# Fitting a minibinder to a nuclear transport factor 2 family protein

A protein surface that mixes charged and nonpolar side chains sets a binder two tasks: to shield the nonpolar groups from water, and to leave each charge either solvated or suitably paired. Here an 86-residue minibinder faces such a surface on a nuclear transport factor 2 family protein from Sphingobium.

Target sequence: MNSESSLQEMIDERLITKVLSRYWRGVDRCDVDLIMSAFHSDAIDHHAGHDRLAHDFAKAAVERMPLVAPGGTQHHVTNISIEVDGDTAWCEAYYHAIHNAGAQLNQMFGRYVHRFERREGEWKIAERWAVLDFTHTGPRTPFGSENNPATLRGQADKTDISYQRFS

Starting binder sequence: MAELLKEFKEHKDDKDYTVKVYKVSDGEYVLLASRIPDDPDDDDPEKRPVVVDNGGSRGRGIEVVFVDTEEEVLELAKKLFEELKK

However plausible, the structures and binding effects described here are computed, not measured. Each trial alters the template, meaning the leading design at that point, and is judged against it.

## Trial 1: R58M

Binder R58, in strand 4, touches the target's V68, lies near its R64 and makes a backbone hydrogen bond to its N106. What does R58M do?

Prediction: Predicted affinity increases, and R58M enters the template. M58 still rests against target V68, although the bond to N106 is lost, as is the contact between binder R60 and target T137. Methionine probably helps by keeping a long nonpolar chain while removing a positive charge beside target R64.

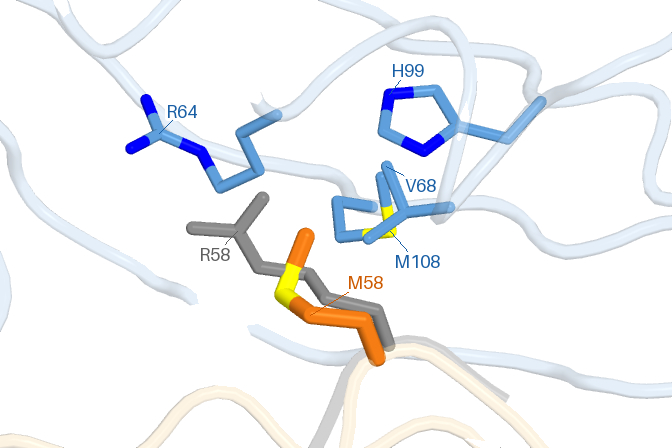
R58M with target R64, V68, H99 and M108, showing the old side chain in gray, the new in orange and target residues in blue. Here and below, any dashes link polar atoms that lie close in one sampled model; some don't hold up in repeat predictions, and the text doesn't count them.

## Trial 2: E28N

Binder E28, in strand 3, forms salt bridges with target R52 and R64. How does the neutral amide of E28N compare?

Prediction: The substitution is predicted to be very damaging and is not kept. N28 only grazes the two arginines, most likely because it has neither the charge nor the reach of glutamate.

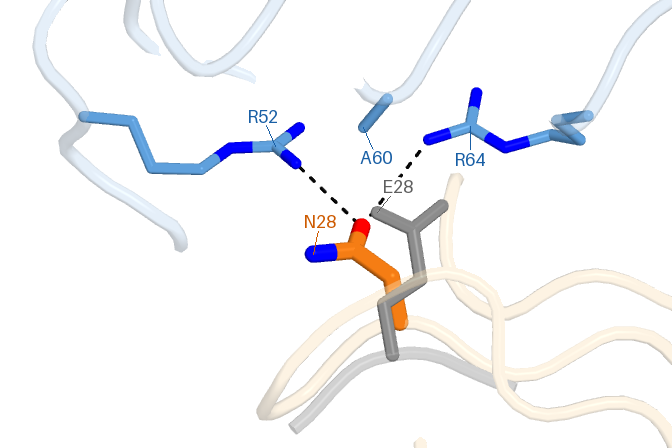
E28N with target R52, A60 and R64.

## Trial 3: L32V

Binder L32, also in strand 3, makes only glancing contact with target L67. What follows from L32V?

Prediction: Predicted affinity is much lower, so L32 stays. V32 brushes target L67 just as lightly, and the contacts do not explain the result. Leucine may help support the binder's own structure.

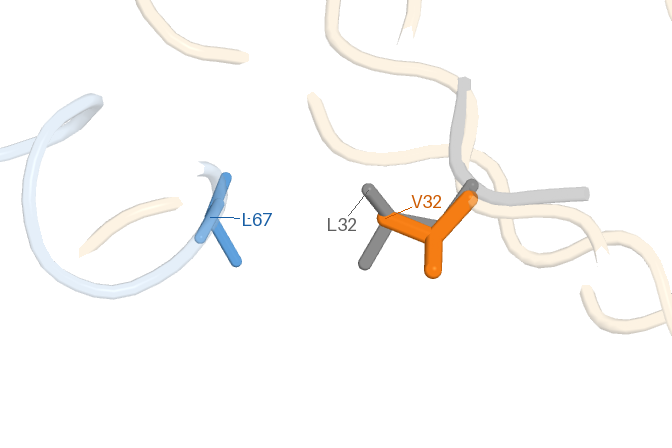
L32V with target L67.

## Trial 4: V24R and V64A

Binder V24, in strand 2, sits against A60, E63 and R64 of a target helix, while binder V64, in strand 5, meets the same arginine. What happens with V24R and V64A together?

Prediction: Predicted affinity decreases sharply, and the template stands. The binder cannot be placed reliably on the target. R24 may crowd the helix and repel target R64, and alanine offers less nonpolar surface than valine, but the two effects cannot be separated.

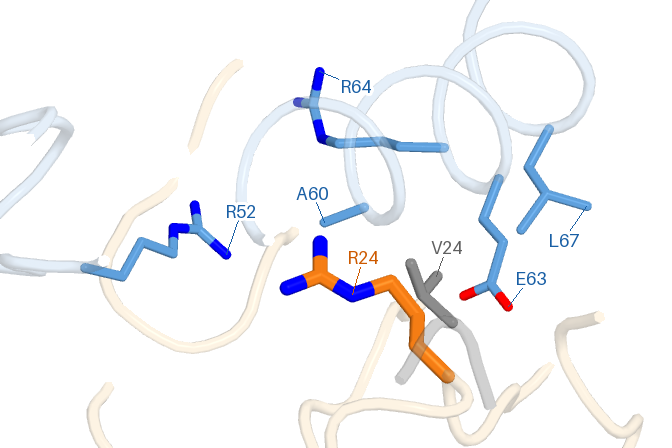
V24R with target R52, A60, E63, R64 and L67.

## Trial 5: Y22H and V30L

Binder Y22, in strand 2, touches target L67, and binder V30, in strand 3, touches target L67 and V68. How does the design respond to Y22H with V30L?

Prediction: The pair is predicted to be tolerated, with little net change, and is not adopted. Both new residues keep their partners. Binder M1 gains contact with target P66 and L67, and binder A2 gains a hydrogen bond between its backbone and that of target E63, while binder V64 loses target R64. These gains and losses may roughly cancel.

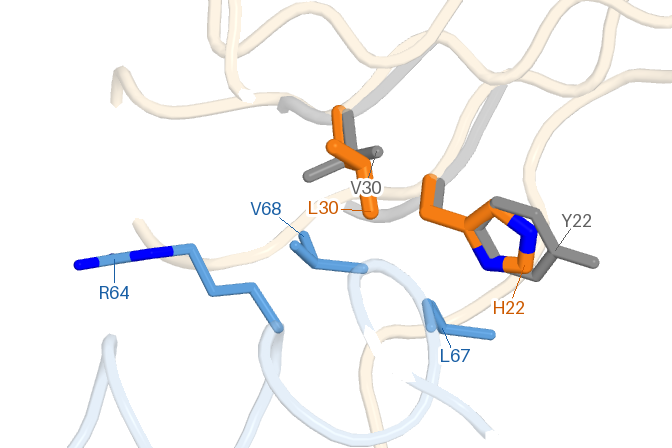
V30L and Y22H with target R64, L67 and V68.

## Trial 6: Y22A and V64I

Binder Y22 lies against target L67, and binder V64 against target R64. What is the effect of shrinking one and enlarging the other through Y22A and V64I?

Prediction: Predicted affinity is lower, and the template is unchanged. Both contacts persist, and binder A2 now meets target L67 too, so the contacts alone give no explanation. Alanine may cover L67 less fully than a ring, or isoleucine may fit less comfortably.

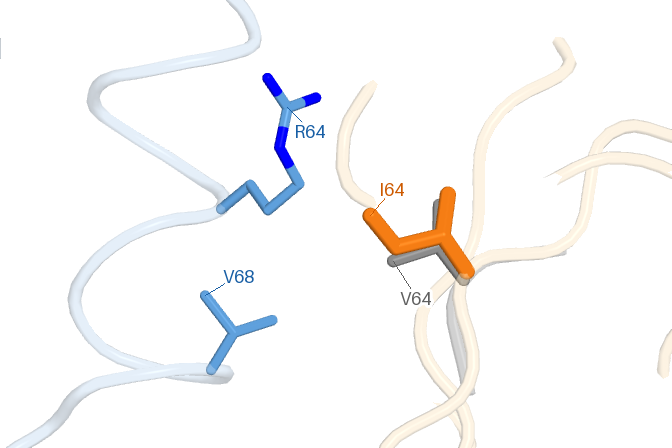
V64I with target R64 and V68.

## Trial 7: I62Y

Binder I62, in strand 5, makes a nonpolar contact with target V68. What does the aromatic ring of I62Y bring?

Prediction: Predicted affinity decreases greatly, so I62 remains. Y62 finds no lasting partner on the target, and the binder shifts. Its M58 leaves target V68, and its R60 loses a backbone hydrogen bond to target Q104. The ring is probably too bulky for the space that isoleucine fills.

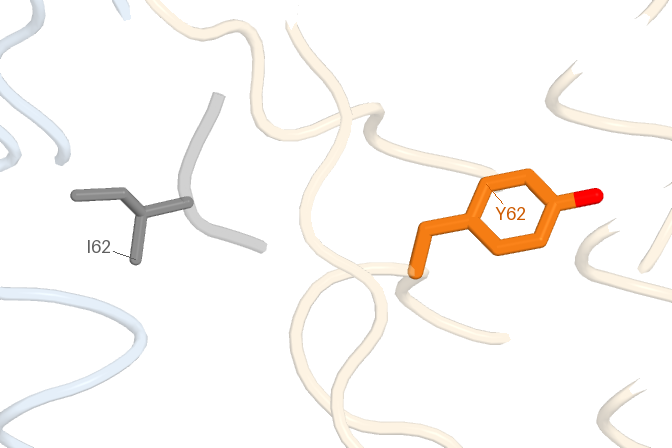
I62Y, with the template superimposed on the variant.

## Trial 8: R48D

Binder R48, in a loop, just reaches target T137. What comes of reversing its charge with R48D?

Prediction: Predicted affinity is essentially unchanged, and the template keeps R48. D48 makes no consistent contact with the target, suggesting that this position is too peripheral for its charge to matter much.

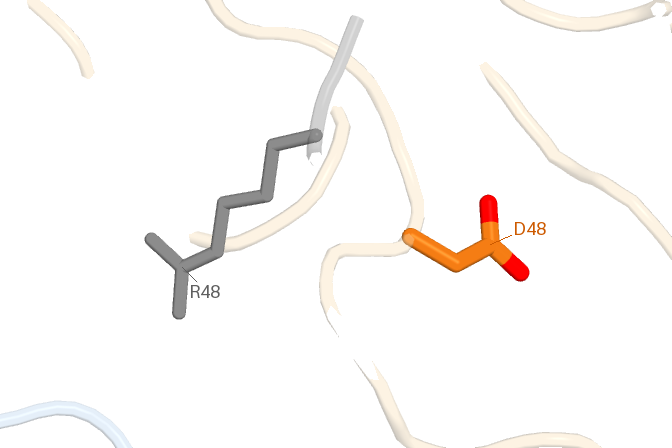
R48D, with the template superimposed on the variant.

## Trial 9: Y22H and E28D

Binder Y22 contacts target L67, and binder E28 pairs with target R52 and R64. How do Y22H and E28D fare together?

Prediction: Predicted affinity decreases, and neither substitution is kept. H22 still meets L67 and D28 retains both salt bridges, but binder V64 loses target R64. Since Y22H is tolerated in trial 5, the shorter acid is the likelier cause, perhaps drawing the arginines into less favorable positions. Neither substitution is tested alone, however.

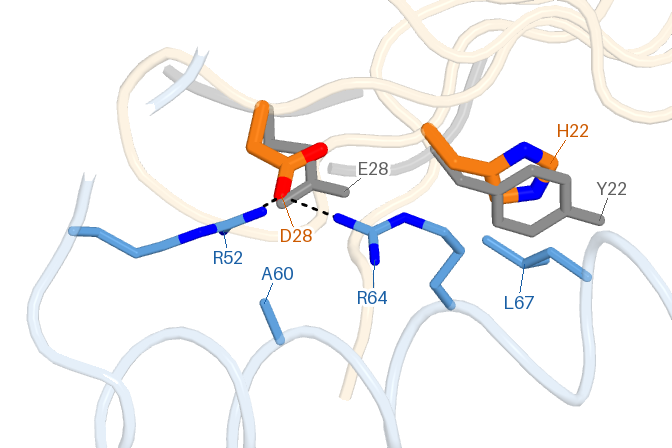
E28D and Y22H with target R52, A60, R64 and L67.

## Trial 10: V24N and R60S

Binder V24 nestles against target A60, E63 and R64, while binder R60, in a loop, makes a backbone hydrogen bond to target Q104. What results from V24N with R60S?

Prediction: The combination is predicted to be severely damaging and is dropped. No dependable binding arrangement emerges. As in trial 4, a polar residue at position 24 may be poorly suited to lying against the helix, though S60 could also alter its loop.

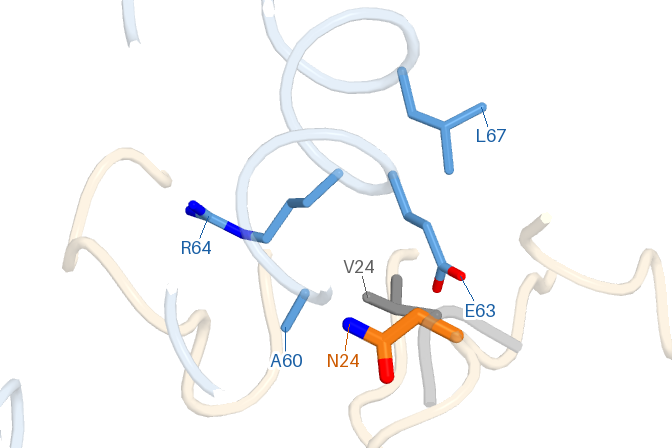
V24N with target A60, E63, R64 and L67.

## Trial 11: V30D

Binder V30 touches target L67 and V68, with target R64 in the neighborhood. How is the acid of V30D received?

Prediction: Predicted affinity is far lower, and V30 stays. The binder's position on the target becomes uncertain. Burying a carboxylate against leucine and valine probably costs more in lost hydration than any attraction to the arginine repays.

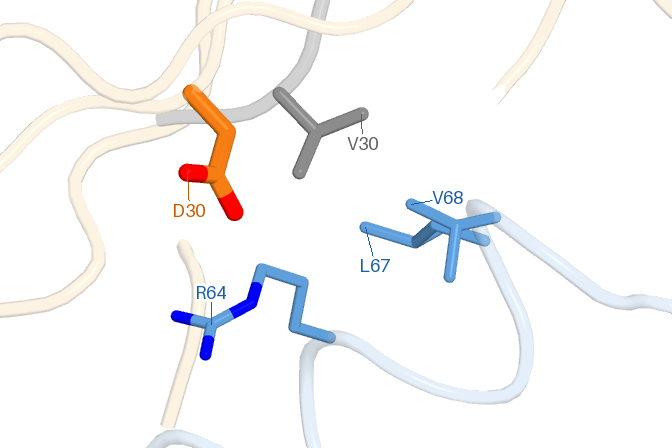
V30D with target R64, L67 and V68.

## Trial 12: A2L

Binder A2, in the N-terminal loop, makes a backbone hydrogen bond to target E63. What does A2L change?

Prediction: Predicted affinity decreases, so the template is retained. L2 reaches target L67, but the bond to E63 disappears. Binder R60 regains target T137, while binder V30 and V64 lose target V68 and R64, respectively. The new nonpolar contact apparently does not make up for these losses.

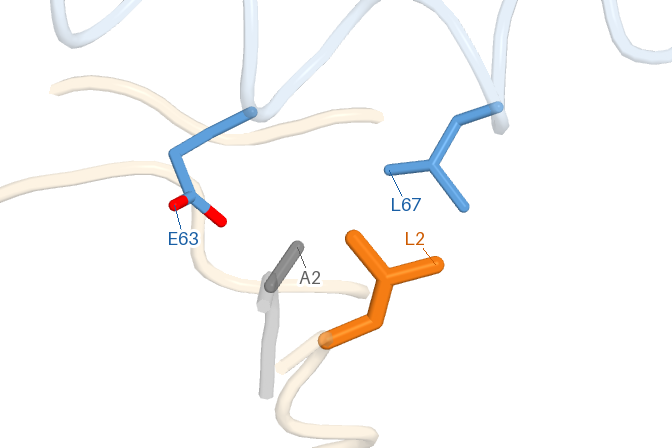
A2L with target E63 and L67.

## Trial 13: L32Q and F66Y

Binder L32 skims target L67, and binder F66, in strand 5, leans on target H50. What happens when L32Q and F66Y add polar groups to both?

Prediction: Together they are predicted to be highly damaging, and both are discarded. Q32 hydrogen bonds to the backbone of target L67, and Y66 touches target A48 as well as H50, so the contacts do not account for the loss. Trial 3 suggests a preference for leucine at position 32, but F66Y may contribute.

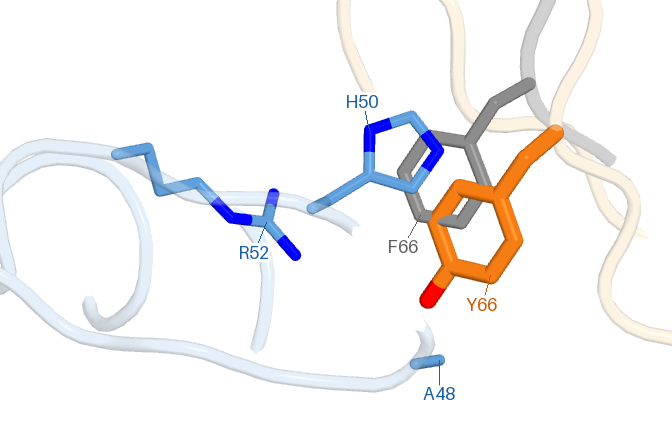
F66Y with target A48, H50 and R52.

## Trial 14: Y22I and E28L

Binder Y22 rests on target L67, and binder E28 bridges target R52 and R64. How do the aliphatic side chains of Y22I and E28L compare?

Prediction: Predicted affinity is much lower, leaving the template as it is. The complex cannot be modelled with confidence. Losing the salt bridges is the likely cause, in line with trial 2, although removing the ring at position 22 may add to the cost.

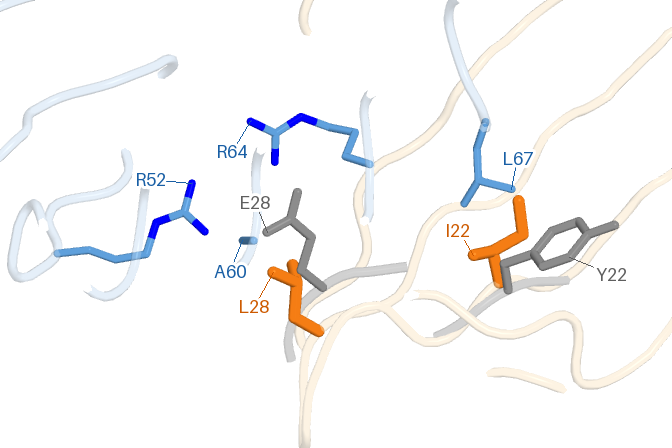
E28L and Y22I, superimposed on the template, with target R52, A60, R64 and L67.

## Trial 15: A2R and N54H

Binder A2 has its backbone hydrogen bond to target E63, and binder N54, in a loop, makes faint contact with target H50. What do A2R and N54H do?

Prediction: Predicted affinity is higher, and both substitutions join the template. R2 keeps the backbone bond, adds a salt bridge to target E63, and lies along target E63, P66 and L67. H54 has no persistent target contact. Binder M1 loses its backbone bond to E63, and binder V30 loses target V68. The contacts point to R2 as the source of the gain, but no trial separates it from N54H.

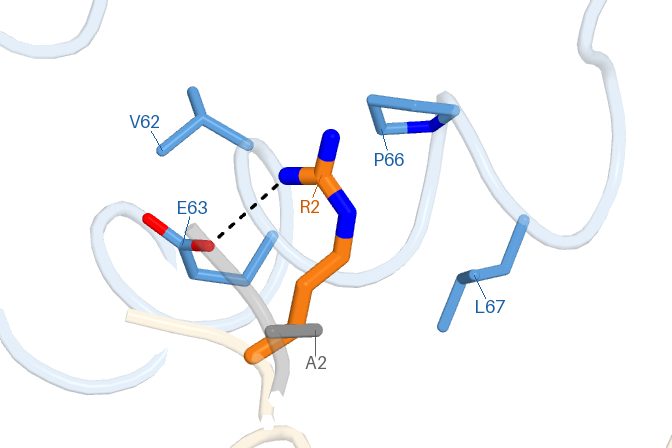
A2R with target V62, E63, P66 and L67.

## What this target wants from a binder

The best design carries A2R, N54H and R58M. Its interface is modelled with confidence, and its predicted affinity is higher than that of the starting binder.

Final sequence: MRELLKEFKEHKDDKDYTVKVYKVSDGEYVLLASRIPDDPDDDDPEKRPVVVDHGGSMGRGIEVVFVDTEEEVLELAKKLFEELKK

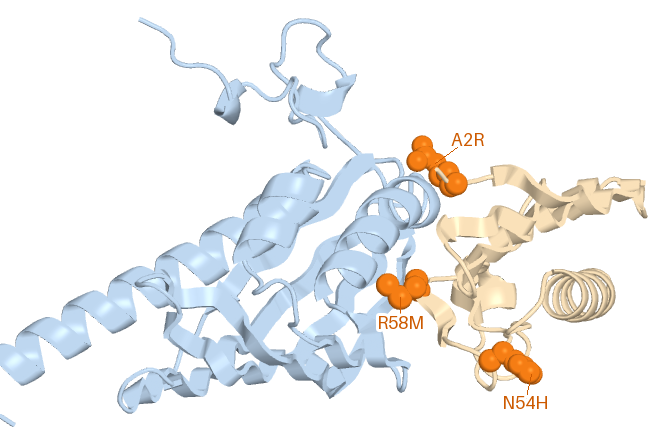
The final complex, with the target in pale blue, the binder in pale orange and the substituted side chains as orange spheres.

The predictions favor a nonpolar sheet face laid against the target's helical stretch from A60 to V68. Binder V24, V30, M58, I62 and V64 supply that face, with Y22 on target L67 and F66 on target H50. Histidine at 22 and leucine at 30 are tolerated together, and position 32 does best with leucine despite its slight contact.

Around this patch, the predictions favor complementary charge: glutamate at binder position 28 for target R52 and R64, an uncharged chain at 58, and probably arginine at 2 for target E63. They disfavor removing the acid at 28, placing an acid at 30 or putting a bulky ring at 62. Leucine at 2 also fares poorly. On the weaker evidence of paired substitutions, they argue against polar residues at 24 and a shorter acid at 28.